Side-chain requirements for a nanobody against a DUF86 protein

The surface covered by the binder in this study is a mostly helical face of a DUF86 domain-containing protein from Halobacteria, where hydrophobic side chains lie among charged and polar ones. The binder is a nanobody, numbered sequentially along its chain, as is the target, and not by an antibody scheme. Every structure and outcome described here comes from computational prediction, with nothing measured in the laboratory.

Target sequence: MGLQKKEIESLGNAGILSPNVQDQMEEAVGFRNILAHRYGDVNHDVVYAVLHNDLHWFDQFQQEIAQWFQQRD

Starting nanobody: QVQLVESGGGLVQAGGSLRLSCAASGFTSRIEIFHWYRQAPGKEREWVAAIFSKTGRTHYADSVKGRFTISRDNAKNTVYLQMNSLKPEDTAVYYCNVIEEPSEDSFDSYWGQGTQVTVSA

Co-folded model of the target and the binder:
Amino acid sequence: MGLQKKEIESLGNAGILSPNVQDQMEEAVGFRNILAHRYGDVNHDVVYAVLHNDLHWFDQFQQEIAQWFQQRD
Amino acid sequence: QVQLVESGGGLVQAGGSLRLSCAASGFTSRIEIFHWYRQAPGKEREWVAAIFSKTGRTHYADSVKGRFTISRDNAKNTVYLQMNSLKPEDTAVYYCNVIEEPSEDSFDSYWGQGTQVTVSA
Repeated sequence: MGLQKKEIESLGNAGILSPNVQDQMEEAVGFRNILAHRYGDVNHDVVYAVLHNDLHWFDQFQQEIAQWFQQRD
Repeated sequence: QVQLVESGGGLVQAGGSLRLSCAASGFTSRIEIFHWYRQAPGKEREWVAAIFSKTGRTHYADSVKGRFTISRDNAKNTVYLQMNSLKPEDTAVYYCNVIEEPSEDSFDSYWGQGTQVTVSA
């Protein structure tokens, strides 16, 4: 994921993302930023649980973006 | 000047309950994760629970699942730990830990001073 929190927020404010997808994707970006700098400070079980959850929400994010592109055309 | 102030510890009999609080202040960025850790005498610090500020998603150590509940109040920057069905092995100093959203100048995690929980048989 190359997106930043402000870009995800903009997609949500434009009505492109559902509120739940927006919240989960913002959390995912925040957590990845934390891991980039502070991996040793995060419990390993939390890391595994979050990465697994992120795959689910990333799939939902892609579906909502694809629906938006189809409606534009 | 980040401050984390734990409270709510004390002496309780086995089977009892306590509620811990940790009030966080002085942060320049949004808090991402609240944690609770504990350390019994002569043992390594042990992770207990985590809650993500944005979604409220929670995670627990196996030793406390079903007995402890972590929650937060984002308006107060406060995390709570409800501890039920306490056992003597839960005796420890309980610490809150906060991880702030990273910035160019701040990558440190922050720890409170701890609050003692003692569970008697």

Each round applies mutations to the incumbent, the best design so far, and is judged against it. The starting nanobody, which is the initial incumbent, cannot be placed on the target with confidence.

The first round pairs Phe52→Leu in CDR2 with Phe107→Trp in CDR3, and predicted binding is weaker. One mutation gives up an aromatic ring and the other enlarges one. Neither design settles into a reliable pose, so contacts cannot explain the difference, and the starting sequence is kept.

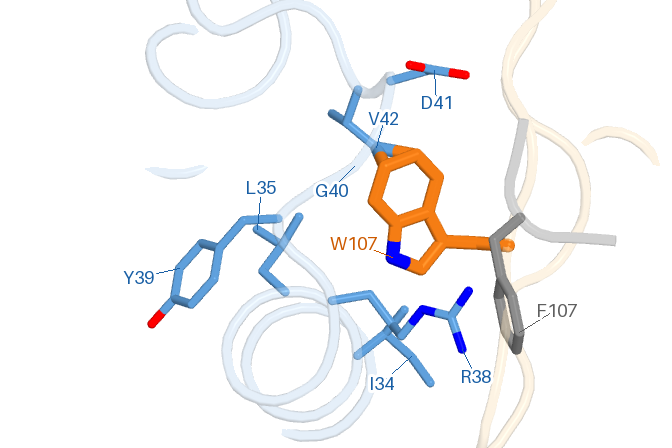
Phe107→Trp near target Ile34, Arg38 and Val42, with the old binder laid onto the new pose, the old side chain gray, the new one orange and target residues blue. The close-ups each come from a single predicted structure, whose polar contacts are dashed; only those that persist from model to model count as bonds in the text.

The second round combines Ile33→Met in CDR1 with Asp105→Thr and Ser109→Asn in CDR3, and computed binding goes down. The mutations make a hydrophobic side chain more flexible, remove a charge and enlarge a polar group. The placement remains uncertain, leaving no structural explanation, and all three are dropped.

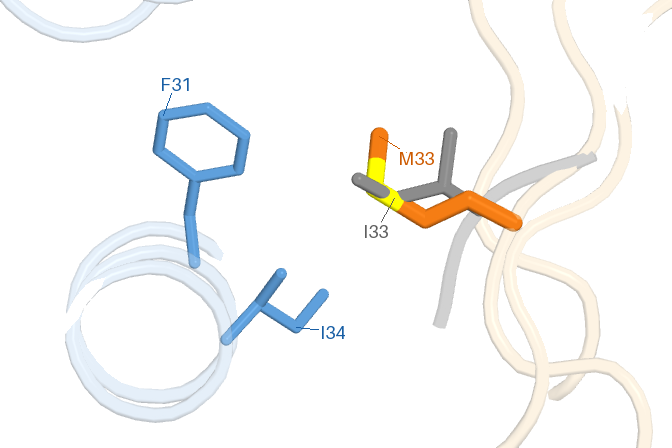
Ile33→Met beside target Phe31 and Ile34.

In the third round, Ile33→Met is joined by Ile99→Trp and Phe107→Tyr in CDR3, and predicted affinity increases. A defined pose now emerges. Met33 rests against target Phe31 and Ile34, while Trp99 spreads across target Ile34, Arg38, Asp41 and Val42. Tyr107 lies against target Asn33, His37 and Arg38, hydrogen bonding to His37 and, through its backbone, to Arg38. Broad rings plausibly suit this patch because they can cover both hydrophobic residues and the carbon stem of an arginine. The gain belongs to the three mutations together, and all enter the incumbent.

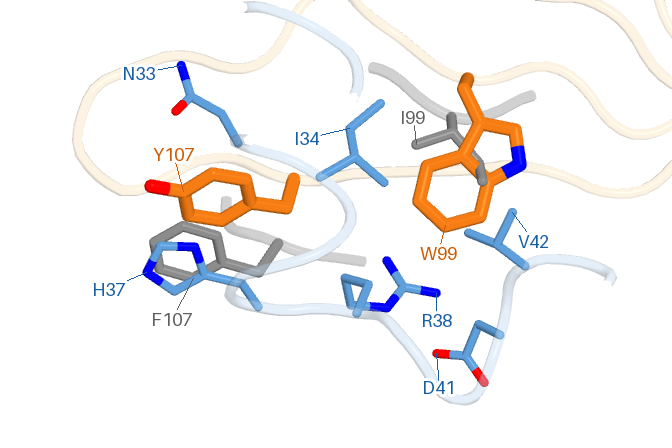
Ile99→Trp and Phe107→Tyr among target Asn33, Ile34, His37, Arg38, Asp41 and Val42.

Tyr107→Gly, in the fourth round, is expected to reduce affinity. Glycine keeps the backbone hydrogen bond to target Arg38 but loses the ring's packing and the bond to His37. Other contacts rearrange, with binder Asp108 gaining a salt bridge to Arg38 and binder Lys54 leaving target Asp23. This single mutation suggests that the side chain at 107 contributes something the backbone cannot, and tyrosine stays.

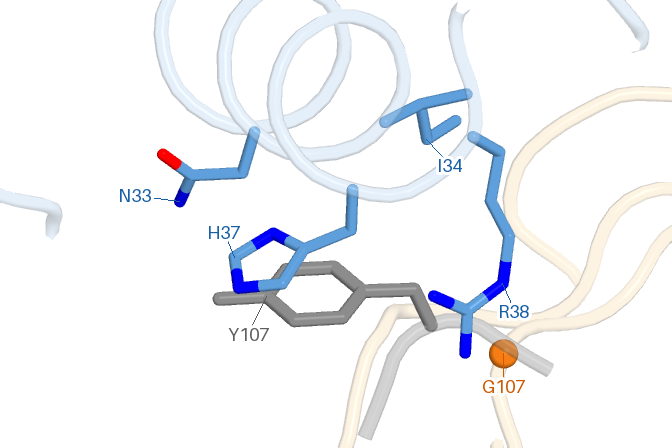
Tyr107→Gly beside target Asn33, Ile34, His37 and Arg38.

The fifth round introduces Glu32→Leu in CDR1 and Glu104→Asp in CDR3, for a large predicted gain. Glu32 forms a salt bridge with target Lys5 and touches Gly30 and Ile34. Leucine gives up the bridge, keeps the packing and extends it to target Glu27. Binder Lys54 and Thr55 also gain backbone hydrogen bonds to Glu27, although Met33 loses touch with target Ile34. Removing a negative charge near Glu27 may let CDR2 settle there. Position 104 has no lasting contact in either form, making leucine the likelier cause, though it is not tested alone. Both mutations are carried forward.

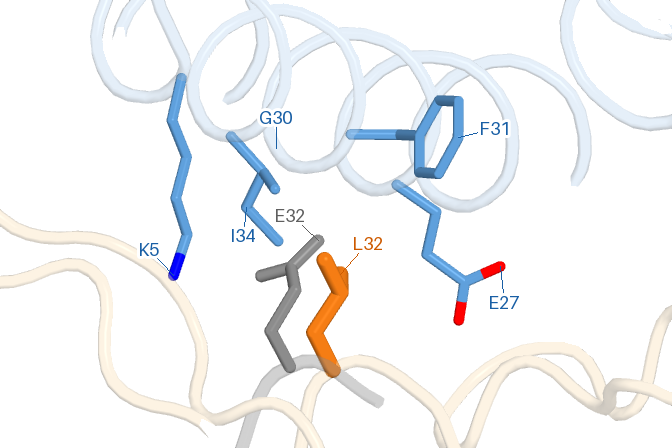
Glu32→Leu among target Lys5, Glu27, Gly30, Phe31 and Ile34.

With Arg57→His in CDR2 and Pro102→Ser in CDR3, the sixth round sees computed binding go down sharply. Arg57 hydrogen bonds to target Gln24 and Asn53 and forms a salt bridge with Asp54, whereas histidine keeps only the bond to Asn53. Pro102 sits against target Gly30, Asn33 and Ile34, and serine holds none of these contacts. Binder Tyr107 also slips from target His37 toward Ile34, hinting that the rigid proline helps position the loop. The two effects cannot be separated, and neither mutation is kept.

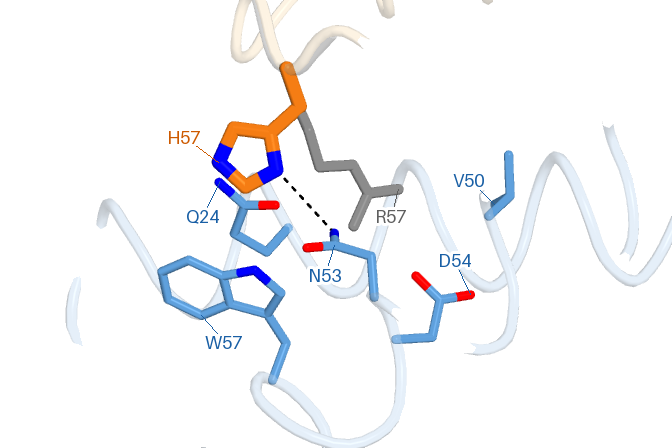
Arg57→His near target Gln24, Val50, Asn53 and Asp54.

The seventh round tests Phe52→Asn alone, and predicted binding is much weaker. The phenyl ring lies on target Phe31, Val50 and Glu27, and with asparagine the binder no longer has a dependable pose. A small polar amide is probably a poor cover for this largely hydrophobic spot. Phe52 is retained.

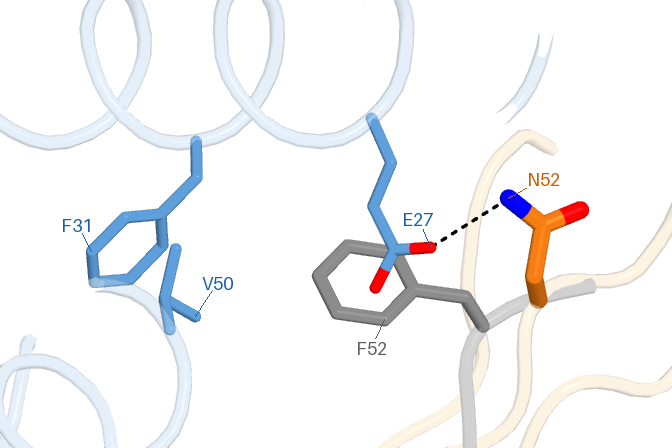
Phe52→Asn facing target Glu27, Phe31 and Val50.

Ser109→Ala, in the eighth round, leaves predicted affinity essentially unchanged. Both side chains only graze target Arg38, so the serine hydroxyl appears to add little at this edge of the interface. The incumbent keeps serine.

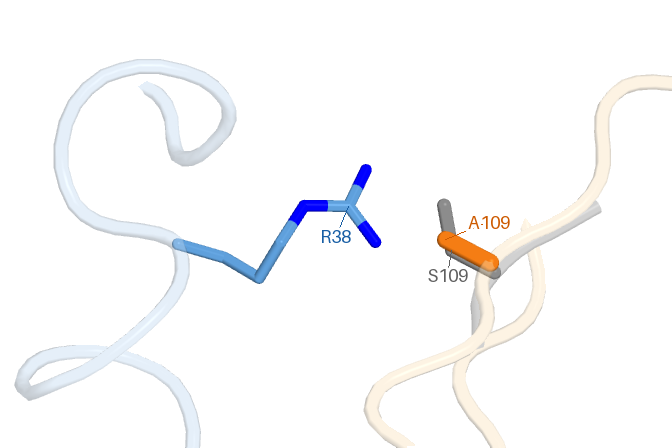
Ser109→Ala near target Arg38.

In the ninth round, Arg57→Thr is expected to enhance affinity. Threonine preserves the hydrogen bond to target Gln24 while giving up the contacts with Asn53 and the salt bridge to Asp54. The contacts alone do not explain the gain, although a short side chain may cost less to hold in place than a flexible arginine. The bridge is evidently dispensable, which shifts suspicion for the sixth round toward Pro102→Ser without clearing histidine. Thr57 joins the incumbent.

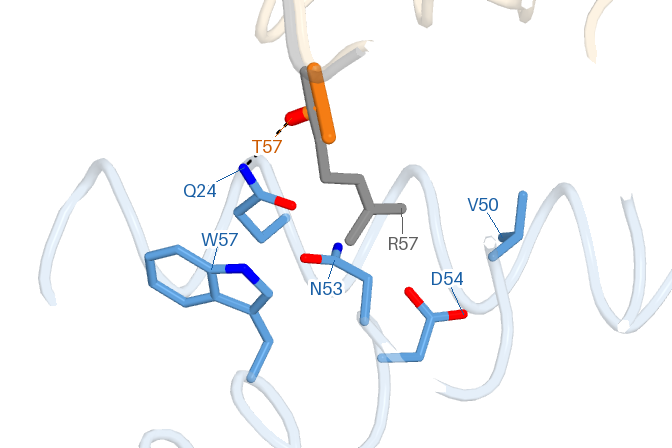
Arg57→Thr near target Gln24, Val50, Asn53 and Asp54.

The tenth round couples Leu32→Ile with Tyr107→Asn and brings a large predicted loss. Isoleucine, which branches closer to the backbone, touches target Ile34 in place of Glu27 and Gly30. Asn107 keeps none of the tyrosine's contacts, and binder Trp99 shifts from target Arg38 toward Phe31. Packing is thus disturbed in both CDR1 and CDR3, either of which could contribute, and the pair is discarded.

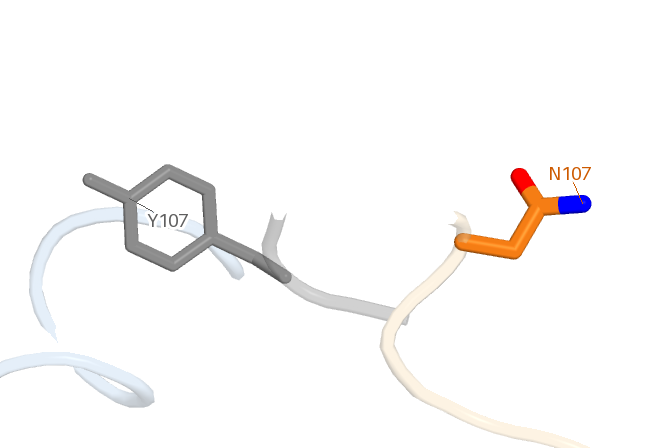
Tyr107→Asn, with the old binder laid onto the new pose and no target residue close enough to be drawn.

The eleventh round makes Ser29→Phe in CDR1, Asp105→Thr and Tyr107→Phe, and computed binding stays about level. Positions 29 and 105 make no persistent contact before or after. Phe107 retains the packing on target Asn33, His37 and Arg38 and the backbone bond, losing only the hydrogen bond to His37. In this setting the ring seems sufficient without its hydroxyl. The incumbent is unchanged.

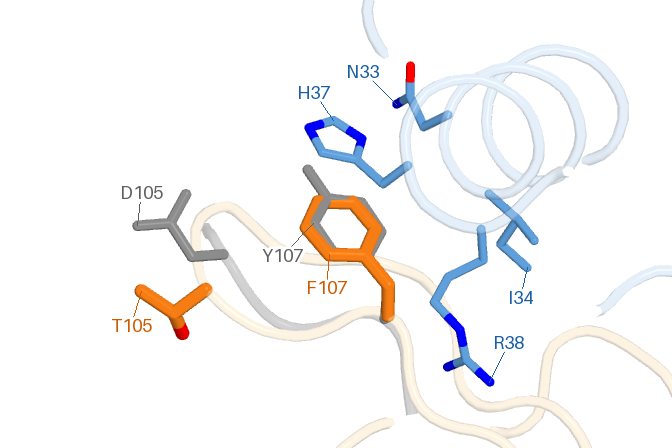
Tyr107→Phe and Asp105→Thr, with target Asn33, Ile34, His37 and Arg38.

When the twelfth round applies just Ser29→Phe and Tyr107→Phe, predicted affinity decreases. Phe29 still stays clear of the target. Phe107 keeps its backbone bond but now lies on target Asn33 and Ile34, while binder Asp105 meets target His37 and binder Pro102 loses its packing. Only residue 105 distinguishes this design from the previous one, so the seating of phenylalanine appears to depend on the surrounding loop, which the tyrosine hydroxyl may help to steady. Neither mutation is adopted.

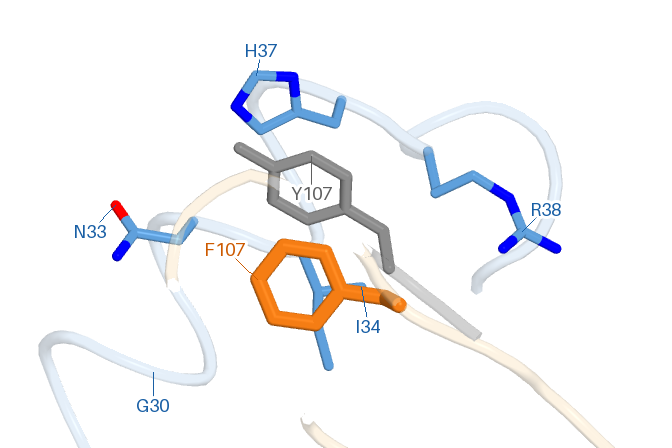
Tyr107→Phe among target Gly30, Asn33, Ile34, His37 and Arg38.

The thirteenth round brings together Phe52→Trp and Ser53→Asn in CDR2 with Glu101→Tyr in CDR3, and predicted binding is far weaker. Trp52 touches the same target residues as phenylalanine, and position 53 only brushes target Glu27 either way. Tyr101 trades a salt bridge with target Lys5 for packing on Lys5, Glu26 and Gly30 and a hydrogen bond to the Glu26 backbone. Binder Lys54 no longer rests on Glu27. Crowding in CDR2 or the lost charge pair could be responsible, though the contacts hardly account for so large a drop. All three are rejected.

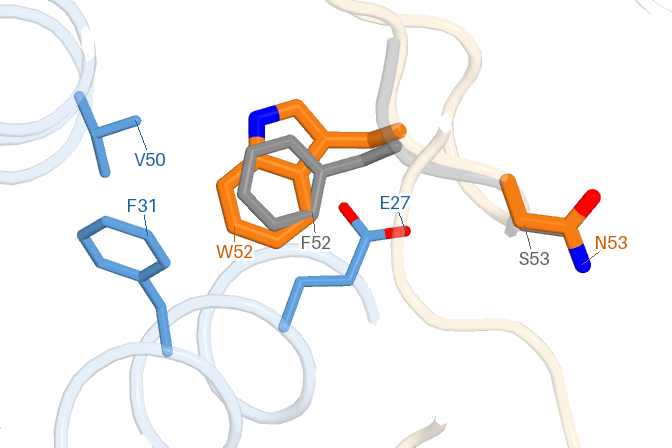
Phe52→Trp and Ser53→Asn beside target Glu27, Phe31 and Val50.

Glu101→Tyr returns with Tyr107→Lys in the fourteenth round, and the result is a predicted loss. Tyr101 again replaces the salt bridge with packing on target Lys5 and Gly30, and binder Lys54 again loses its packing on target Glu27. Lys107 finds no stable partner, perhaps because it lacks a ring and brings a positive charge near target Arg38. The share of each mutation is unknown, and the incumbent stands.

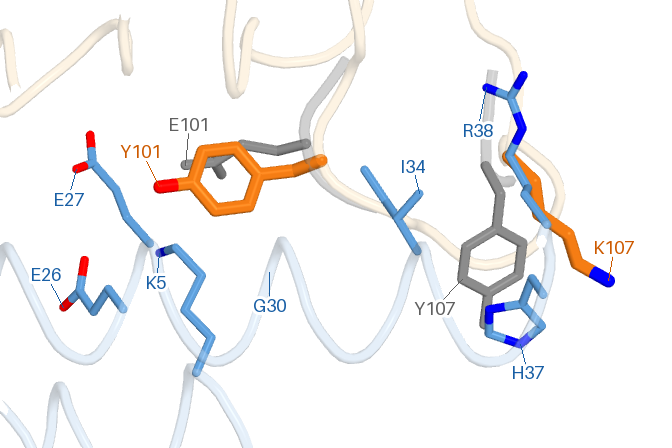
Tyr107→Lys and Glu101→Tyr, with target Lys5, Glu26, Gly30, His37 and Arg38.

In the fifteenth round, Lys54→Gln in CDR2 and Asp108→Pro in CDR3 make computed binding go down. Glutamine maintains the packing on target Asp23 and Glu27 and the backbone bond to Glu27, but cannot reproduce lysine's salt bridges with Asp23 and Glu26. Position 108 remains marginal to target Arg38, to which binder Ser109 gains a hydrogen bond. Losing a positive charge beside an acidic cluster is the simplest explanation, although proline may also constrain the loop. Both mutations are set aside.

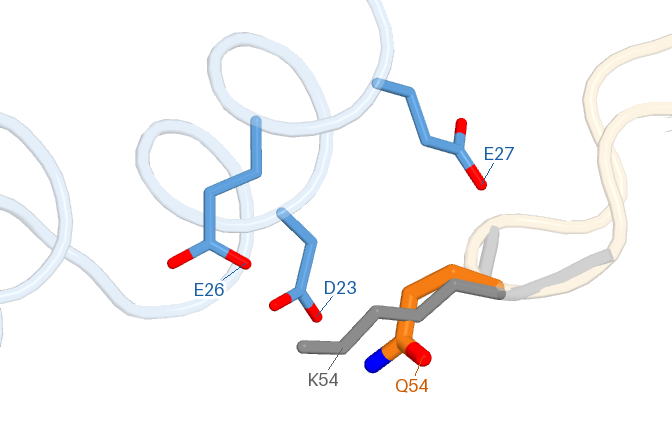
Lys54→Gln facing target Asp23, Glu26 and Glu27.

The sixteenth round tests Asp105→Thr alone, with no appreciable change in predicted affinity. Neither residue engages the target consistently, so the threonine's apparent benefit alongside Phe107 does not extend to a loop carrying tyrosine. Asp105 remains.

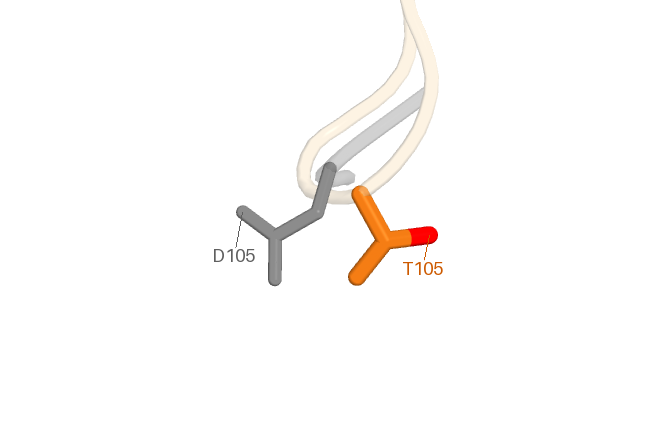
Asp105→Thr, with no target residue close enough to be drawn.

The best design overall is the one from the ninth round, carrying Glu32→Leu, Ile33→Met, Arg57→Thr, Ile99→Trp, Glu104→Asp and Phe107→Tyr. Its predicted binding is far stronger than that of the starting nanobody, and its interface is modelled with confidence.

Final nanobody: QVQLVESGGGLVQAGGSLRLSCAASGFTSRILMFHWYRQAPGKEREWVAAIFSKTGTTHYADSVKGRFTISRDNAKNTVYLQMNSLKPEDTAVYYCNVWEEPSDDSYDSYWGQGTQVTVSA

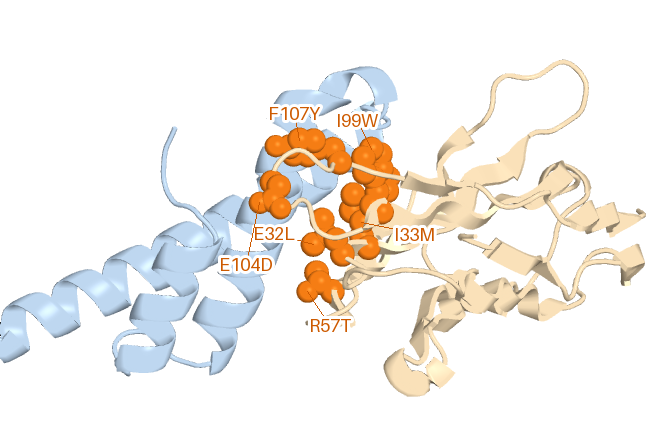
The whole final complex, with the target pale blue, the binder pale orange and side chains that differ from the start as orange spheres.

The predictions favor a binder that covers the hydrophobic strip of target Gly30, Phe31, Ile34 and Val50, using Leu32, Met33, Phe52 and Pro102. Around target His37 and Arg38 they favor broad aromatic side chains, with Trp99 reaching toward Val42 and tyrosine the most dependable choice at 107. At the margins, the preferred design matches charges, placing Lys54 by target Asp23 and Glu26 and Glu101 by target Lys5, while a short polar Thr57 meets target Gln24. Single mutations support Phe52, Thr57 and Tyr107 most directly, and the other preferences are inferred from combinations.

The predictions disfavor a small polar residue at binder position 52 and the loss of the ring at 107. More tentatively, they argue against an acidic residue at 32, serine at 102 and neutral replacements at 54 or 101. The single mutations tried at 105 and 109, which scarcely reach the target, are expected to make little difference.